The starting design was a 120-residue nanobody against a clostridial protein containing a Phage-Barnase-EndoU-ColicinE5/D-RelE like nuclease 3 domain.

Target sequence: MESRFCTYKRVGYLRRKIASELGIGFTGVIYASPGVLKHIIKRHGKQLDKKTRDGILDRMKKILEEPDYIGIYKNEQGQTAVEFIKTMYTNLLLGVEVDEENEYIYVTTMYPITDKKIANRIYSGKLIEMKSIK

Starting nanobody: QVQLVESGGGLVQAGGSLRLSCAASGSTLLFSAMGWYRQAPGKQREVVATSFLGGMTLYADSVKGRFTISRDNDKNTVDLQMNNLKPEDTADYYCRAFYRRLGKEALDYWGQGTQVTVSS

This is the structural model for those sequences.
Amino acid sequence: MESRFCTYKRVGYLRRKIASELGIGFTGVIYASPGVLKHIIKRHGKQLDKKTRDGILDRMKKILEEPDYIGIYKNEQGQTAVEFIKTMYTNLLLGVEVDEENEYIYVTTMYPITDKKIANRIYSGKLIEMKSIK
Amino acid sequence: QVQLVESGGGLVQAGGSLRLSCAASGSTLLFSAMGWYRQAPGKQREVVATSFLGGMTLYADSVKGRFTISRDNDKNTVDLQMNNLKPEDTADYYCRAFYRRLGKEALDYWGQGTQVTVSS
């Protein structure tokens, strides 16, 4: 049971309801590495409010527990990526990659997203609303 | 056979208010977006306000603070409260209901329109 993930933080769980809707064949824990936390702060830290910066892991957990929108796509490397979006005063997008071969799920990014960008993703068929999933 | 029926248009003096209502019949869909567009004579149709199923709302800059969109998913209705109306708000107003699932073709419905005229 030892793995490279023993230093990773557990931030969520890909539930059957979401996996089925997105066409993902397994469920599992979603991990955040120490490296991704540094990446988010370095790349997006000035765009994040202080409460989010000080509690990044807690914010990830809340987004993954109750997202408002979800989406799936193939990234430039051909890997399956999933987006979770929470709408609040500042909308946040949390990106994960799904390694289907090894059944690993890990956070790759988190950053603010505008209402207009969310709308464009909805109209182009890249997101669905969690409220529409039964 | 989904039908969108608008009501509430009319003639009003500048500074007045109107409430537009749109009802979607023939469907139990939870539309991804319901909203209002308008087209003034000689102009292109433009978005006025949109209510997304997740609770997000978007307004054209020209109507922010004056117009309020609201939506009732149980009744499949979307309303537009228009306050402090100006002559430039004069247009035909159209209801739109848009439905889309991941990887599926969109269903995109439009109403017949209701005229709003704002006199100076």

All structures and binding effects described here came from computer prediction, not from bench experiments. Numbering runs sequentially along each chain, without an antibody scheme.

The nanobody sat on a helix near the target's C-terminus and the stretch that follows it. Its CDR2 residues Phe52, Met56 and Leu58 lay along that helix, with Leu53 reaching toward the chain's end. Ala33 in CDR1 and Phe98 in CDR3 met target Tyr123, while CDR3 residues Arg100, Arg101 and Leu102 followed the target from there to Ser132.

## Round 1: Arg100Lys

Arg100 in CDR3 hydrogen-bonded to the backbone of target Tyr123 and rested against Ser124 and Gly125. Replacing it with lysine left predicted binding about the same. Lysine kept the resting contacts but lost the hydrogen bond, while binder Leu102 traded contacts with target Leu127 and Ile128 for a backbone bond to Gly125. The arginine's bond seemed dispensable, or was compensated.

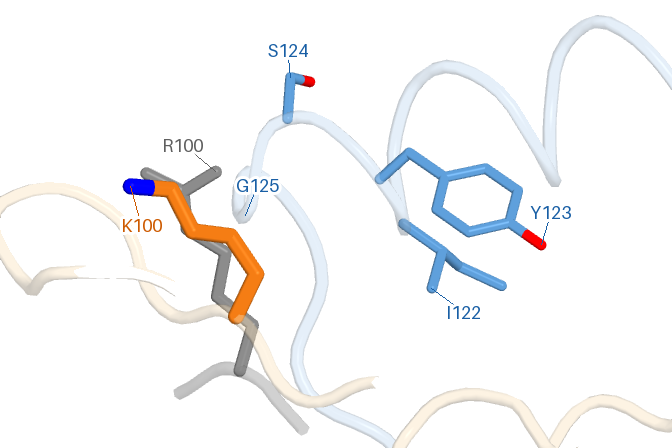
Arg100Lys near target Tyr123, Ser124 and Gly125, with the old side chain gray, the new one orange and target residues blue. These views use one predicted model apiece and draw its polar contacts as dashes; only those that persist from model to model count as bonds in the text.

## Round 2: Phe52His

Phe52 in CDR2 lay against Ala119, Ile122 and Tyr123 of the target helix. Histidine here was predicted to weaken binding greatly. It no longer reached Ile122, and although binder Arg101 gained a salt bridge to target Glu21 and contact with Ile128, that did not make up the loss. A smaller, more polar ring probably covered this hydrophobic patch poorly.

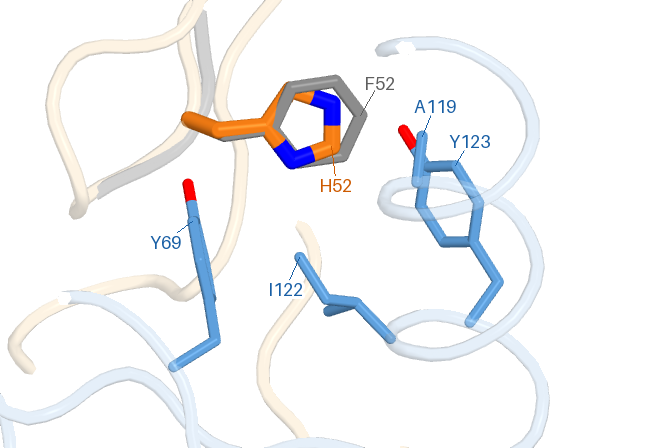
Phe52His beside target Ala119, Ile122 and Tyr123.

## Round 3: Leu53His

Next door, binder Leu53 touched target Glu129, Lys131 and Ser132. The model predicted much weaker binding with histidine. Only the Glu129 contact survived, and the nanobody shifted. Those target residues are polar, but glutamate and lysine have hydrocarbon stems, which leucine may have fitted better than a flat ring could.

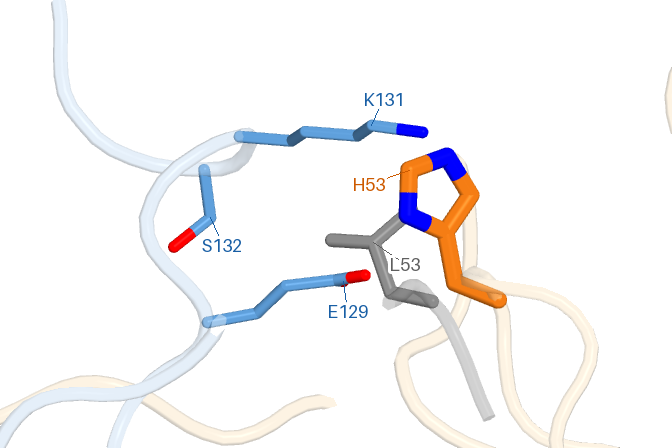
Leu53His with target Glu129, Lys131 and Ser132.

## Round 4: Phe98Trp

Phe98 in CDR3 leaned on target Tyr123. Enlarging it to tryptophan was predicted to weaken binding sharply. The model could no longer place the nanobody reliably, so no new contacts could be read. The larger ring system may not have suited the space beside the tyrosine.

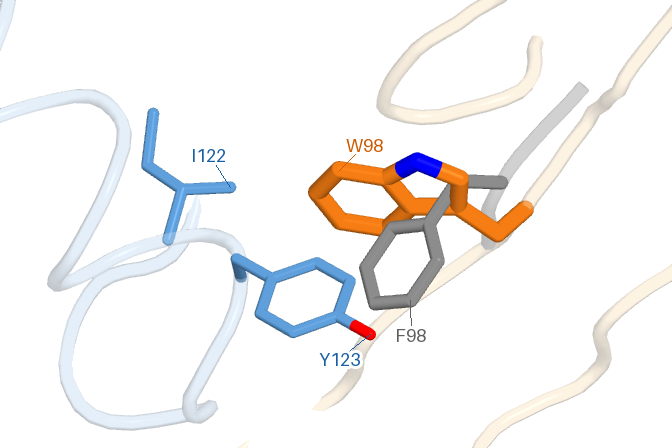
Phe98Trp near target Ile122 and Tyr123.

## Round 5: Leu58Lys

Leu58 in CDR2 met target Asp115 and Lys116 at the start of the helix. With lysine, predicted binding weakened severely, and the binding orientation became uncertain. A lysine might have paired with Asp115, but it would also have brought positive charge near Lys116 and removed a branched nonpolar surface. Either cost could have mattered.

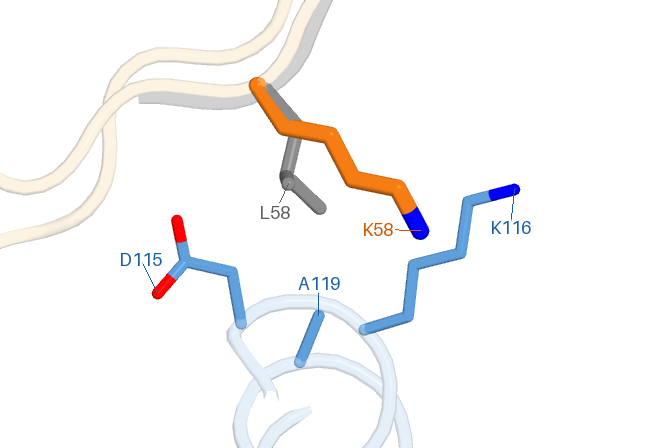
Leu58Lys, overlaid on the earlier design's pose, with target Asp115, Lys116 and Ala119.

## Round 6: Leu102His

Leu102 in CDR3 ran along target loop residues Lys126, Leu127 and Ile128. Histidine made no appreciable difference to predicted binding. It retained only Ile128, and binder Leu53 lost touch with target Ser132. That so much contact could go suggested this part of CDR3 contributed modestly.

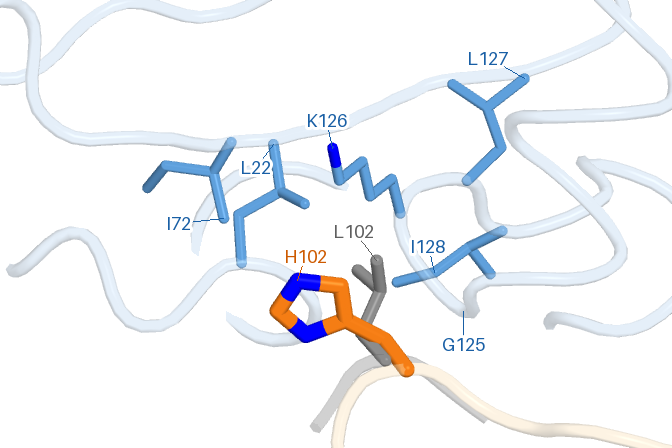
Leu102His beside target Lys126, Leu127 and Ile128.

## Round 7: Gly103Lys

Gly103 in CDR3 only grazed target Gly125. Putting lysine there was predicted to leave binding essentially unchanged. The residue formed a backbone-to-backbone hydrogen bond with Gly125, and binder Arg101 again paired with target Glu21. A backbone bond needs no particular side chain, so the lysine itself probably added little.

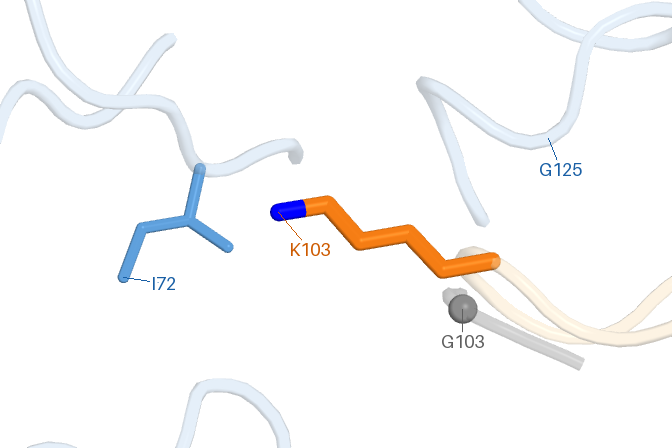
Gly103Lys near target Ile72 and Gly125.

## Round 8: Ser32Tyr

Ser32 in CDR1 made faint contact with target Ile122 and Glu129. The tyrosine replacement was predicted to weaken binding drastically. No dependable arrangement of the complex emerged, perhaps because the gap between those target residues could not hold an aromatic ring.

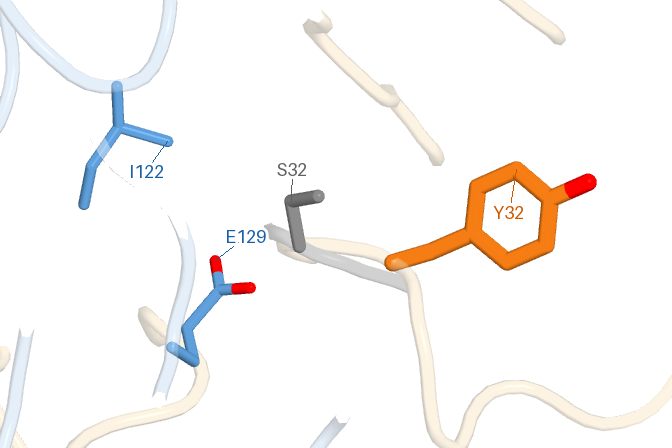
Ser32Tyr, overlaid on the earlier design's pose, with target Ile122 and Glu129.

## Round 9: Gly54Ser

Gly54 in CDR2 sat just within reach of target Tyr69, Thr87 and Glu129. Serine was predicted to weaken binding. It did rest against and hydrogen-bond to Tyr69, on a target strand, while binder Arg100 lost contact with target Ser124. These changes did not clearly explain the decline, but a new hydrogen bond was evidently no guarantee of improvement.

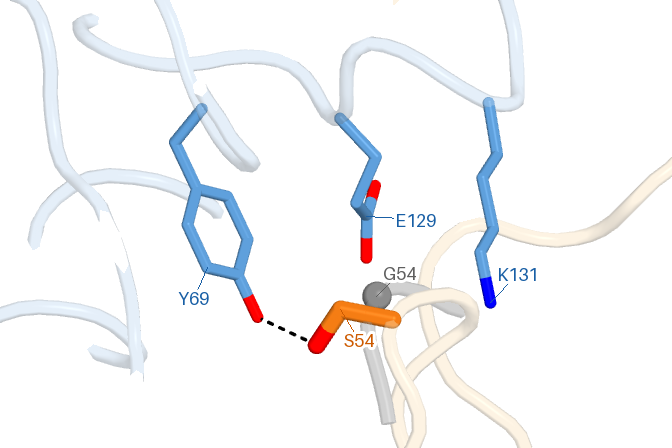
Gly54Ser with target Tyr69, Glu129 and Lys131.

## Round 10: Gly54Thr

The same binder glycine, loosely facing target Tyr69, Thr87 and Glu129, was next replaced with threonine. This was predicted to strengthen binding, and the variant became the current lead.

Like serine, threonine touched and hydrogen-bonded to Tyr69. Binder Arg101 also gained the salt bridge to target Glu21 and contact with Ile128, but both had appeared in round 2 without rescuing that variant. The likelier difference was threonine's methyl group, which may have filled space or steadied the hydroxyl through branching.

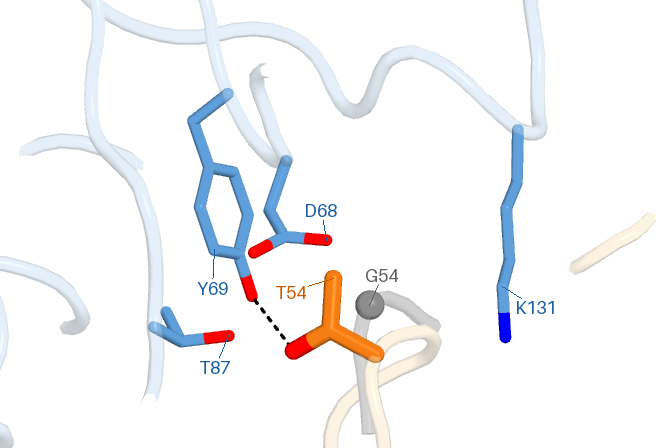
Gly54Thr with target Asp68, Tyr69, Thr87 and Lys131.

## Round 11: Arg100Thr

In the current lead, which carried Thr54, Arg100 still bonded to the backbone of target Tyr123 and lay against Ser124 and Gly125. Predicted binding held roughly steady with threonine, so arginine stayed. The shorter side chain gave up those contacts and touched target Ile122 instead. Together with round 1, this suggested that the position needed neither length nor positive charge.

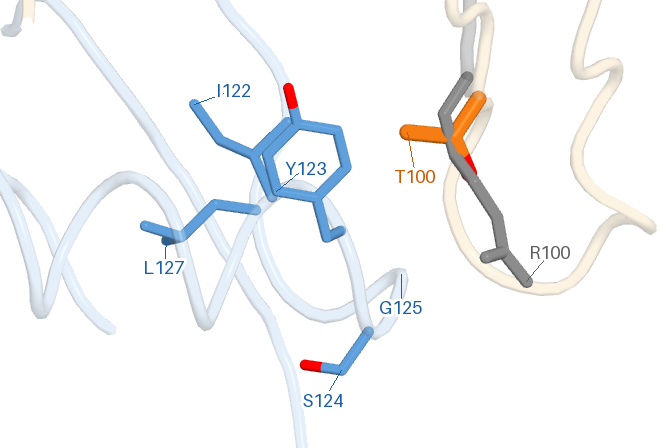
Arg100Thr beside the target stretch from Ile122 to Gly125.

## Round 12: Ser32Asn

In the current lead, binder Ser32 hydrogen-bonded to target Glu129. Replacing it with asparagine was predicted to strengthen binding substantially, and the design with both Asn32 and Thr54 became the current lead.

Asparagine preserved the hydrogen bond and settled against both Ile122 and Glu129. Binder Arg101 also gained hydrogen bonds to target Ser132, including its backbone. The amide plausibly filled a gap that serine left open, while remaining a donor to the glutamate and avoiding the bulk of tyrosine.

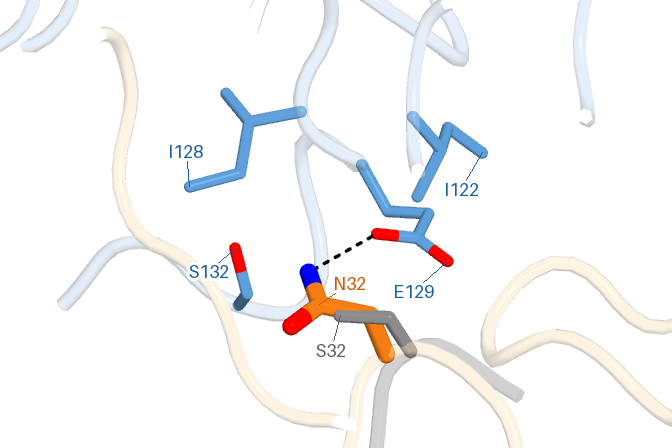
Ser32Asn with target Ile122, Ile128, Glu129 and Ser132.

## Round 13: Phe98Trp

Binder Phe98, still against target Tyr123, was changed to tryptophan again, now alongside Asn32 and Thr54. The prediction was once more for far weaker binding. This time the complex could be placed: tryptophan touched Tyr123, while binder Arg100 lost target Ser124. That small change hardly explained so large a drop, but the result in both backgrounds suggested that phenylalanine fitted this spot better.

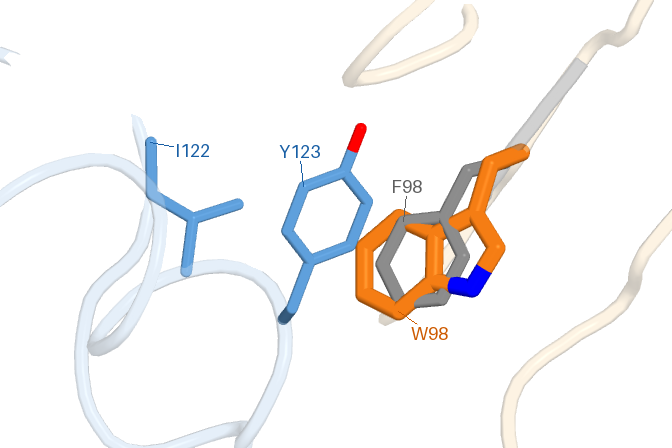
Phe98Trp with target Ile122 and Tyr123.

## Round 14: Phe52Gly

Binder Phe52 still covered target Ala119, Ile122 and Tyr123. Removing its side chain with glycine was predicted to weaken binding dramatically, and the model found no trustworthy placement. As with histidine, the likely cost was lost hydrophobic cover on the helix, and glycine may also have loosened CDR2.

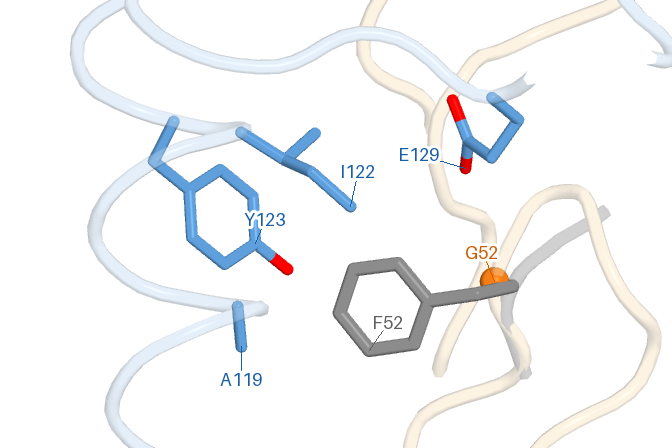
Phe52Gly, overlaid on the earlier design's pose, with target Ala119, Ile122, Tyr123 and Glu129.

## Round 15: Arg96Lys

Arg96, at the base of CDR3, only brushed target Tyr123. Lysine left predicted binding much as it was and was not kept. It made no consistent target contact. Elsewhere, binder Phe98 reached target Ile122 and Arg100 bonded to the Ser124 backbone, while Ala33 lost Tyr123 and Arg101 lost its Glu21 salt bridge and a bond to Ser132. These shifts may have offset one another, or mattered little.

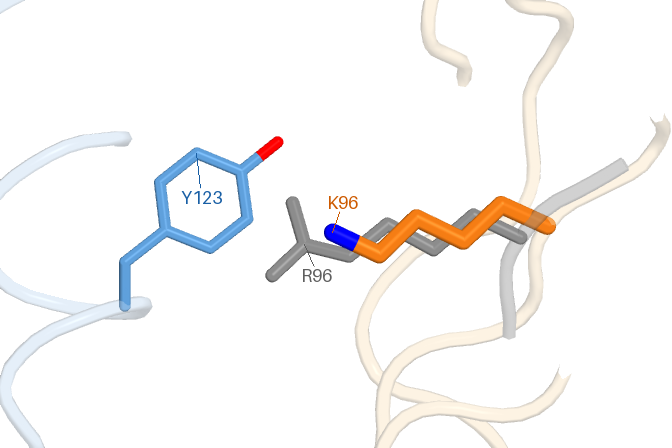
Arg96Lys near target Tyr123.

## What this target wants from a binder

The best design was the one from round 12, carrying Gly54Thr and Ser32Asn. It had a confidently modelled interface and was predicted to bind far more strongly than the start.

Final nanobody: QVQLVESGGGLVQAGGSLRLSCAASGSTLLFNAMGWYRQAPGKQREVVATSFLTGMTLYADSVKGRFTISRDNDKNTVDLQMNNLKPEDTADYYCRAFYRRLGKEALDYWGQGTQVTVSS

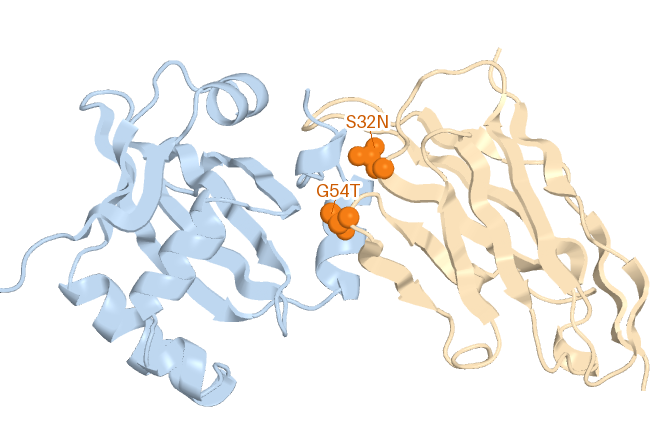
The final complex, with the target pale blue, the binder pale orange and side chains that differ from the start as orange spheres.

The predictions favored hydrophobic cover on the target helix, with phenylalanine at binder position 52 over Ala119, Ile122 and Tyr123, and at position 98 beside Tyr123. They also favored keeping binder Leu53 and Leu58, even though these faced charged residues. Binder Ala33, Met56 and Arg101 contacted the target too, but were never replaced, so their importance remained untested.

The predicted gains came from compact polar side chains at lightly engaged positions: Asn32 against target Ile122 and Glu129, and Thr54 against target Tyr69. Fit seemed to matter as much as hydrogen bonding, since serine made comparable bonds at both sites and did less well. Binder positions 96, 100, 102 and 103 tolerated the replacements tried, without benefit.

The predictions argued against tyrosine at binder position 32, histidine or glycine at 52, histidine at 53, serine at 54, lysine at 58 and tryptophan at 98.